The target is the bacterial molybdopterin synthase sulfur carrier subunit.

Target sequence: MRIEIKCFATLAHYAPAEGVLDVEEGTRVEEVIALLQIPADEVKIRFINGVHVQPEAVLSSGDRLGLFPAVGGG

Starting minibinder: SPEDEELVEELVASLPEEAQAVGRRILTTILEAYAEEVAEDPGMLERKVRMIRIFLADGPDWVEEIYEENQ

Backbone model:
């Protein structure tokens, strides 16, 4: 299945250049984060289609995944 | 907080009217998600404002795309 992904701010350089990713059906958000080699502790907020989700949330074909960074340690 | 609400409304006002409800939900969620860190670290308010500015730089177009596709 194909999903769209947007990585914000300091996460932007992890995102695929075309903003799309092909993954297996039933893939979870935390698995996409790992696939993109984003350290899990760098991600604070995850959205699917504008809805805040937990890392265990399951993606569907055509979903828009948004990732926002942690701002701790300032 | 009243300051957070003013910031949300200011950022939402830059969106097309059709996207404002979704944009407000997303921005409010972001502010709420960082509120716990602000409570643990009082200096986090400045970081919260910085995150909103970063989101605004990249986020408004993405919000509009989500709204249009989910109508």
């Amino acid at each position: 299945m194909r999903i769209e992904i947007k990585c914000f701010a300091t996460l932007a350089h992890y995102a695929p250049a075309e903003g799309v990713l092909d993954v297996e059906e039933g893939t979870r958000v935390e698995e996409v984060i790992a696939l993109l080699q984003i350290p899990a502790d760098e991600v604070k907020i995850r959205f699917i289609n504008g809805v805040h989700v937990q890392p265990e949330a399951v993606l569907s074909s055509g979903d828009r995944l948004g990732l926002f960074p942690a701002v701790g340690g300032g | 907080s009243p300051e957070d609400e003013e910031l949300v409304e200011e950022l939402v006002a830059s969106l097309p009217e059709e996207a404002q409800a979704v944009g407000r939900r997303i921005l409010t969620t972001i502010l709420e998600a960082y509120a716990e860190e602000v409570a643990e670290d009082p200096g986090m308010l400045e970081r919260k404002v910085r995150m909103i500015r970063i989101f605004l730089a990249d986020g408004p177009d993405w919000v509009e795309e989500i709204y249009e596709e989910n109508q």

Every structure and outcome here comes from prediction, and no binding has been measured.

The first design makes three substitutions in the starting binder, which serves as the baseline: A33P, Y34H and I54V. On the binder's second helix, A33 touches the target's I45, while Y34 lies against K44, I45 and V71 and hydrogen-bonds to the backbone of P69. On the third helix, I54 meets the target's A9. The design ranks lower, with no reliable placement on the target. Proline probably disturbs the helix, and histidine may fall short of the backbone that tyrosine reaches.

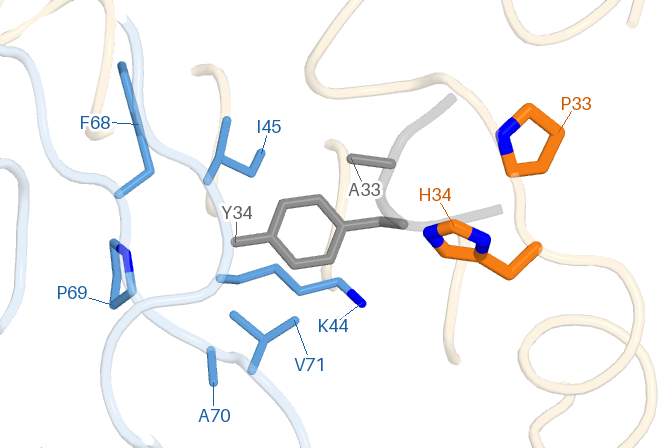
Y34H and A33P, overlaid on the earlier pose near K44, I45 and P69, with old side chains gray, new ones orange and target residues blue. Dashes in these pictures mark polar contacts in a single prediction; the discussion ignores those that don't recur across predictions.

The next design combines I30Q, D58M and E69R. I30 sits against the target's I45, F47 and F68, D58 grazes K6 and F8, and E69 forms a salt bridge with R64. It ranks lower, and its position is uncertain. Glutamine brings a polar amide to a greasy patch and arginine faces another arginine, so either could be responsible.

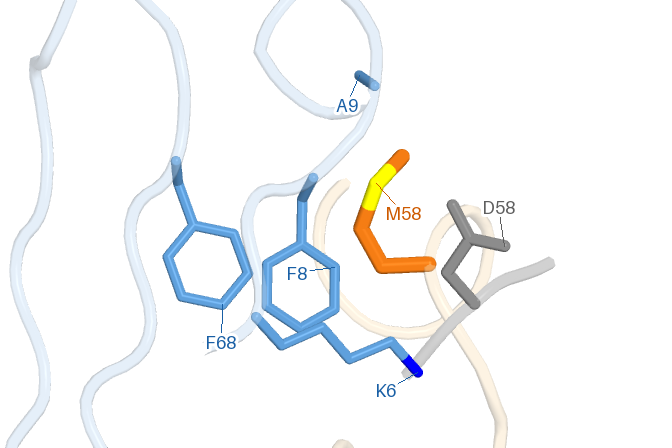
D58M beside the target's K6, F8, A9 and F68.

R47A, F55I, G59E and W62D all fall on the third helix. F55 contacts the target's F8 and F68, and W62 covers K6, F8 and G66, whereas R47 only brushes V71 and G59 only brushes F8. The result ranks lower and has no dependable pose. Losing two aromatic rings while adding two acids near the target's F8 probably spoils a hydrophobic contact.

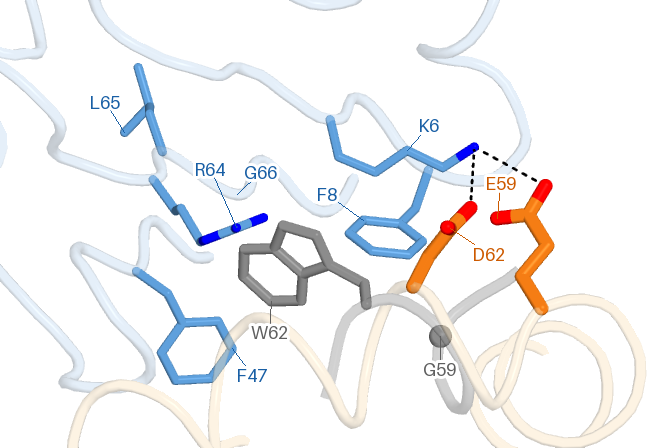
W62D and G59E near the target's K6, F8, F47 and G66.

Another design carries E37I, M44Y, D58N and E65T. E37 and E65 form salt bridges with the target's K44 and R64, respectively; M44 lightly touches V71, and D58 is at the edge of K6 and F8. This one ranks lower, without a trustworthy arrangement of the chains. Three acids near basic target residues disappear together, which plausibly erodes the charge match.

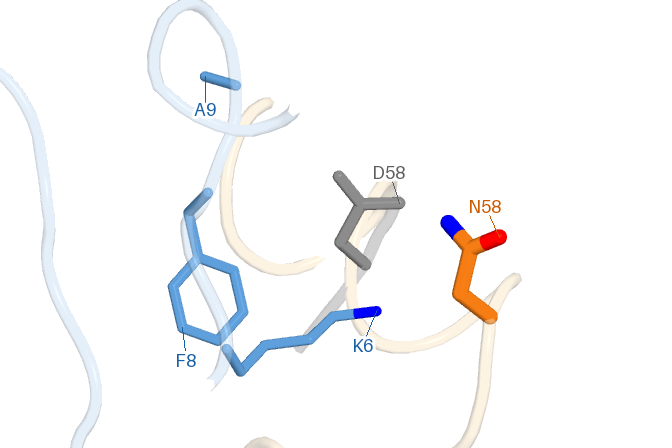
D58N, overlaid on the earlier pose, with the target's K6, F8 and A9.

R25T, Y34F, F55A and I66V come next. R25 skims the target's N49 and G50, Y34 bonds to the P69 backbone, F55 meets F8 and F68, and I66 leans on N49 and R64. The design ranks lower, and the prediction cannot place it firmly. Phenylalanine lacks the hydroxyl for tyrosine's hydrogen bond, and the smaller residues at 55 and 66 may leave gaps.

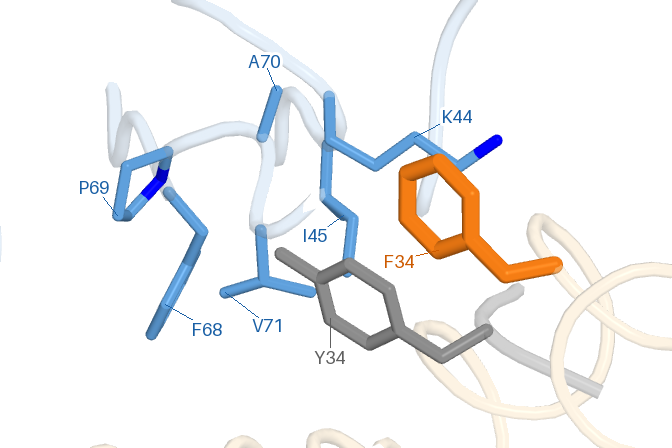
Y34F, overlaid on the earlier pose, with the target's K44, I45, P69 and V71.

Y34E, R47F and W62M replace the tyrosine beside the target's I45 and P69, the arginine near V71 and the tryptophan over K6 and F8. Together they rank lower, leaving the binding mode unresolved. Neither glutamate nor flexible methionine offers the broad, flat face of the ring it replaces, a likely cost.

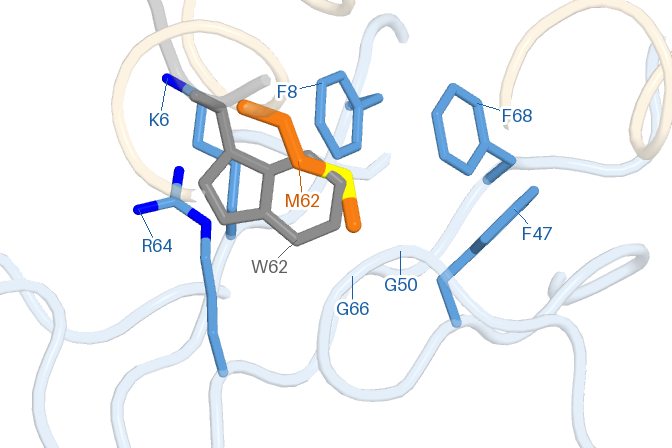
W62M among the target's K6, F8, F47, G66 and F68.

In R25M, R47K, G59A and E69L, the first three positions have only glancing contacts, with the target's N49 and G50, V71, and F8, respectively. E69 pairs with R64, though it also lies near the like-charged E4. The combination ranks lower, with no convincing pose. Loss of the salt bridge is one possible cause, but the peripheral changes cannot be excluded.

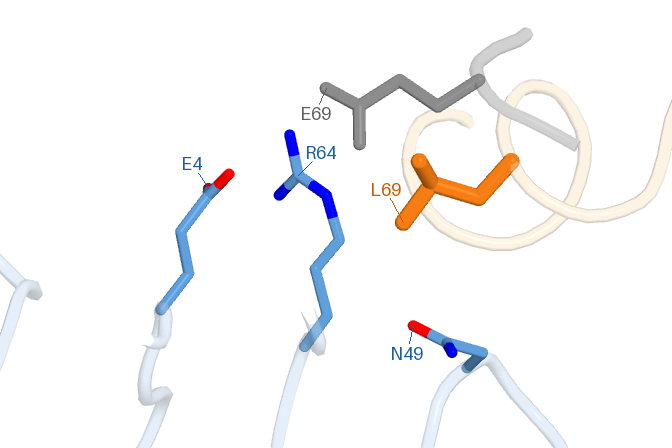
E69L with the target's E4, N49 and R64.

The following design introduces A33I, E40A and M44A. A33 touches the target's I45, E40 has no lasting contact, and M44 just reaches V71. It ranks far higher and becomes the baseline, with all three substitutions carried forward. I33 spans the target's I45 and H52, while neither new alanine makes steady contact. Elsewhere, R25 gains a hydrogen bond to the target's N49 backbone and I54 reaches P69, although Y34 loosens from V71. Isoleucine plausibly fills space that alanine left empty, but its share cannot be separated from the trimming at 40 and 44.

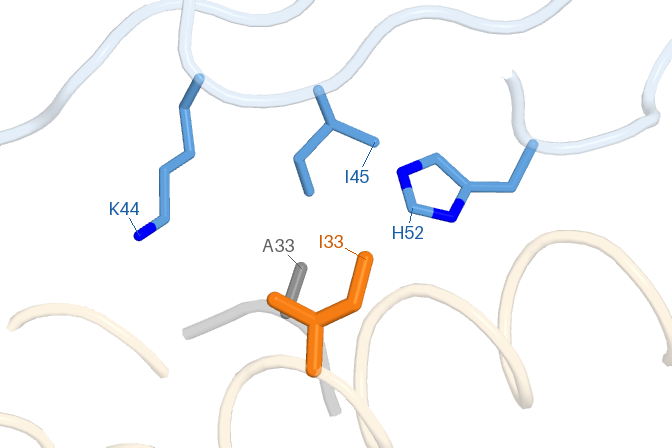
A33I with the target's K44, I45 and H52.

On this baseline, I33F, M51Y and E69K alter the isoleucine against the target's I45 and H52, a methionine now against F68, and the glutamate paired with R64. The design ranks far lower. F33 adds contact with the target's K44, Y51 trades F68 for V71 and a hydrogen bond to the P69 backbone, and K69 forms a salt bridge with E4 instead of R64. These reasonable-looking contacts do not explain the drop; the rings may be too bulky, or the lysine poorly suited to lying beside R64.

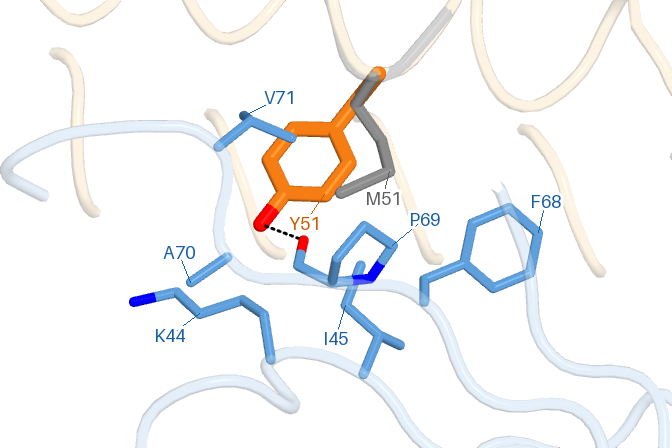
M51Y near the target's F68, P69, A70 and V71.

I30V, E46K and D58G follow. In the baseline, I30 touches the target's F68, E46 has no steady partner, and D58 lies against K6 and F8, forming a salt bridge with K6. This design ranks far lower. V30 touches the target's I45, F47 and F68, K46 finds no partner, and G58 holds K6 only through a backbone hydrogen bond. R25 loses its bond to N49, M51 leaves F68 and I54 leaves F8. The missing salt bridge and a helix loosened by glycine may outweigh valine's added neighbors.

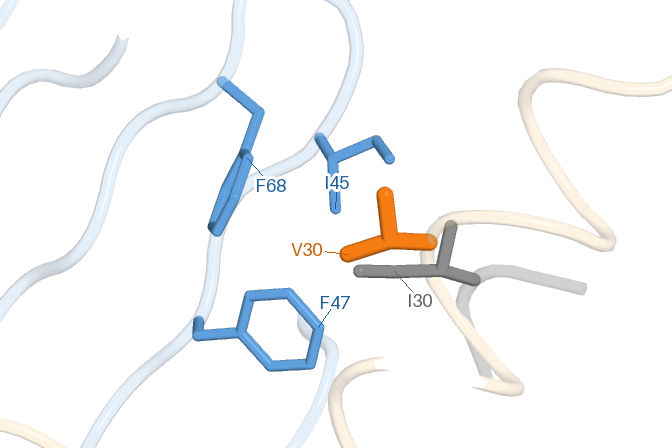
I30V with the target's I45, F47 and F68.

R25S, I54R and W62V change three well-engaged residues. R25 bonds to the target's N49 backbone, I54 nestles among F8, A9, F68 and P69, and W62 stretches across K6, F8, F47, G66 and F68. The variant ranks far lower and cannot be placed with confidence. Arginine likely puts charge into a nonpolar hollow, and valine is too small to cover tryptophan's footprint.

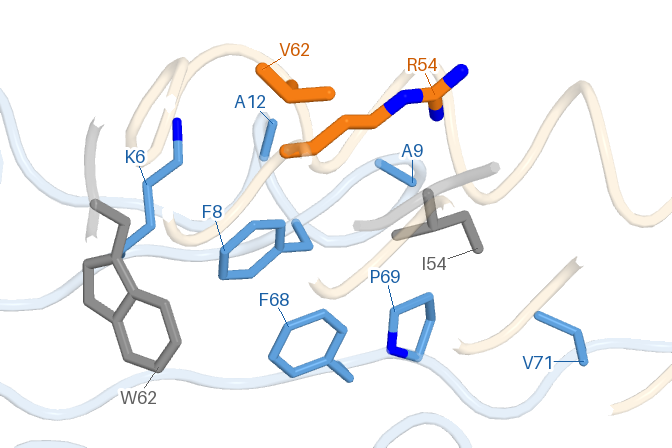
W62V and I54R, overlaid on the earlier pose, with the target's K6, F8, A9, F68 and P69.

R25S appears again, now with Y34D and R50G. Besides R25's bond to the target's N49, these positions make only faint contacts: Y34 with K44, I45 and V71, and R50 with V71 and G72. The design ranks far lower, and no clear pose emerges. Aspartate and glycine are both poor helix formers, so the damage may lie partly in the binder's own fold.

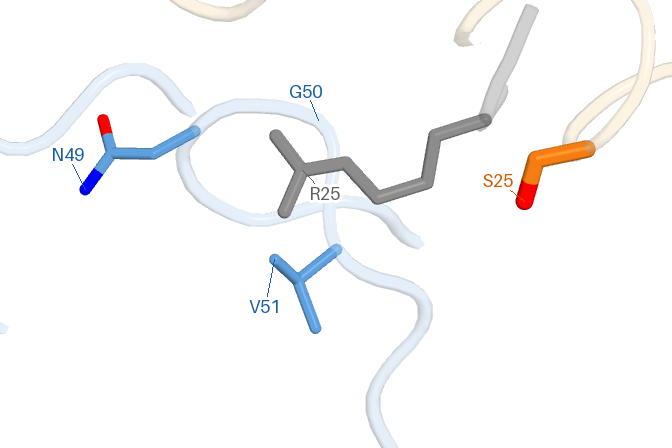
R25S beside the target's N49, G50 and V51.

The next set is R25I, I26Y, R47Q and D58W. R25 bonds to the target's N49, I26 fits against F47 and G50, R47 lies along V71 and G72, and D58 pairs with K6. It ranks far lower, with its docking in doubt. Two polar links are given up, and large rings at 26 and 58 may crowd the interface.

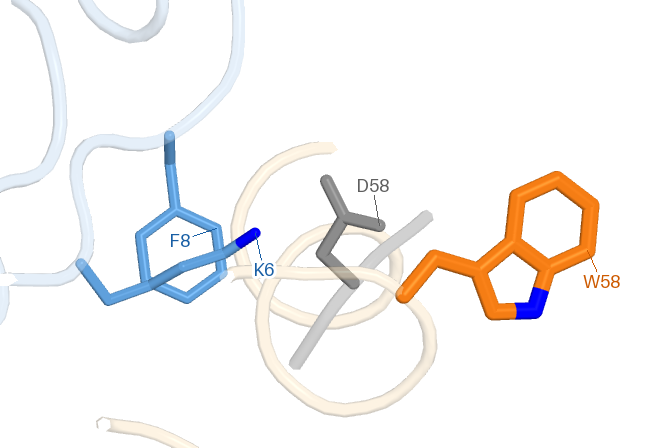
D58W, overlaid on the earlier pose, with the target's K6 and F8.

I30V returns alongside E37R, R47K and E69S. I30 contacts the target's F68 and R47 contacts V71 and G72, while E37 and E69 form salt bridges with K44 and R64. The outcome ranks far lower and offers no reliable pose. Both acids are gone and a positive charge now sits near the target's K44, which suggests an electrostatic penalty.

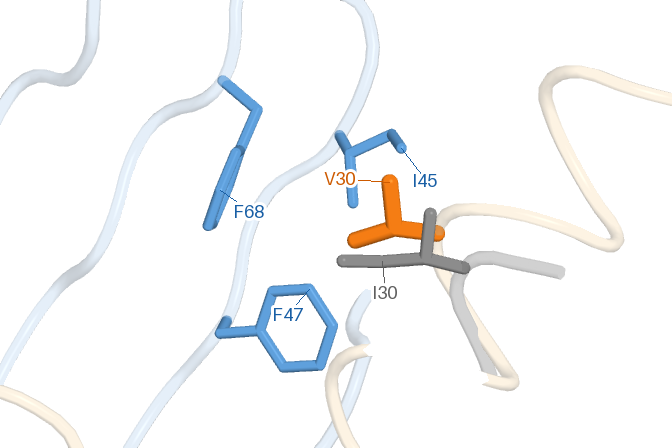
I30V among the target's I45, F47 and F68.

Another design brings together I30L, M51T, P60G and E69D. I30 and M51 both touch the target's F68, P60 has no steady contact, and E69 pairs with R64 while lying near E4. It ranks far higher, and all four substitutions pass into the new baseline. L30 reaches the target's I45, F47 and F68, T51 settles against A9 and P69, and G60 makes no lasting contact. D69 keeps the salt bridge without the close approach to E4. Y34 regains I45 and its bond to the P69 backbone, although the R25 bond to N49 and the E37 salt bridge are lost. A smaller residue at 51 may let the helices seat better, and the shorter acid may ease repulsion, but no substitution is tested alone.

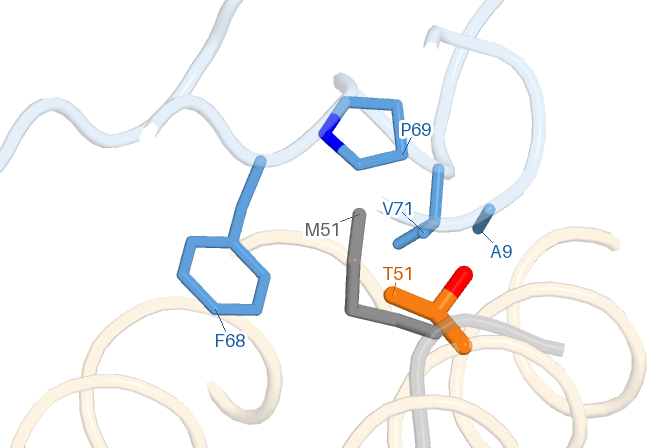
M51T, with the old binder overlaid on the new pose, near the target's A9, F68, P69 and V71.

A40E, K48M, T51M and D69E restore three starting residues and change one lysine. A40 has no steady contact, K48 grazes the target's V71, T51 touches A9 and P69, and D69 pairs with R64. The design ranks far lower. E40 still has no partner, M48 still grazes V71, M51 adds F68, and E69 keeps the salt bridge but lies less snugly against R64. I66 loses the target's G50, while E37 gains contact with G72. Such modest shifts hardly explain the fall, though it fits a preference for shorter side chains at 51 and 69.

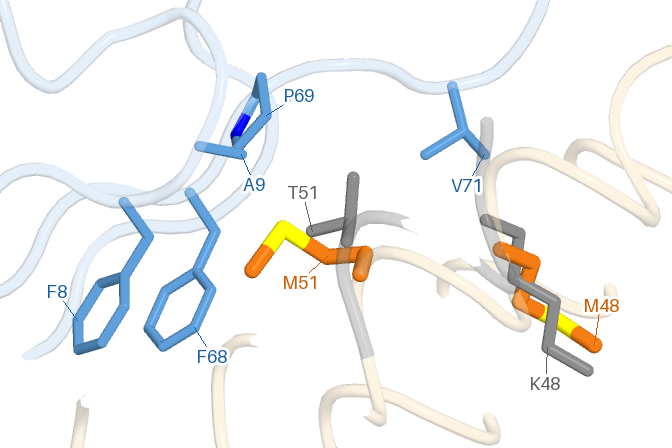
T51M and K48M near the target's A9, F68, P69 and V71.

I26V, L30M, E37K and D69H form the next design. I26 meets the target's F47 and G50, L30 meets I45, F47 and F68, and D69 pairs with R64. E37 lies against K44, A70 and V71 and hydrogen-bonds to the backbone of V71 and G72. The design ranks far lower, with no settled position. Lysine cannot accept those hydrogen bonds and histidine lacks aspartate's charge, both likely costs alongside the altered hydrophobic fit.

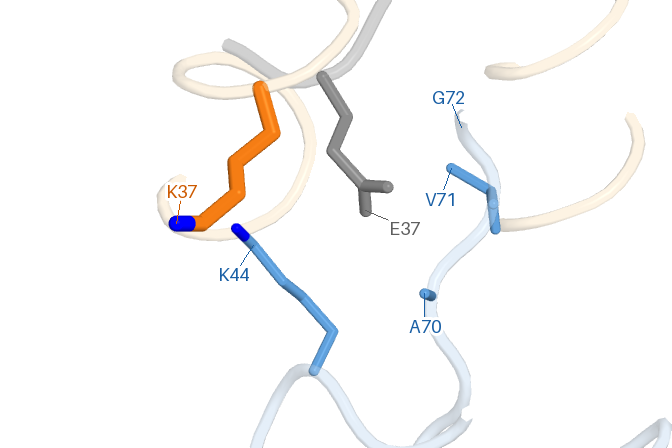
E37K, overlaid on the earlier pose, with the target's K44, A70, V71 and G72.

The best design overall carries I30L, A33I, E40A, M44A, M51T, P60G and E69D. It ranks far higher than the start, and its interface is predicted with confidence.

Final sequence: SPEDEELVEELVASLPEEAQAVGRRILTTLLEIYAEEVAADPGALERKVRTIRIFLADGGDWVEEIYEDNQ

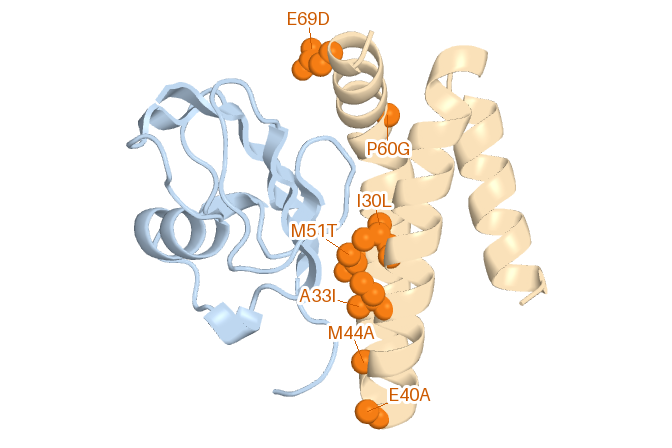
The final complex, with the target pale blue, the binder pale orange and side chains that differ from the start as orange spheres.

The predictions favor a binder that covers the target's exposed hydrophobic strands with two helices. On one, aliphatic I26, L30 and I33 fit the patch formed by the target's I45, F47 and F68, and Y34 adds a hydrogen bond to the P69 backbone. On the other, aromatic F55 and W62 cover the target's F8 and F68, while compact T51 and I54 meet A9. Acids suit the rim: E37 for the backbone of the target's V71 and G72, D58 near K6, and E65 and D69 for R64.

Because substitutions always come in groups, the cautions are inferences. The predictions disfavor replacing the rings at 34, 55 and 62, placing proline at 33, adding aromatic bulk at 26, 33 or 51, putting polar or charged groups at 30 or 54, and neutralizing or reversing the acids that face the target's lysines and arginine.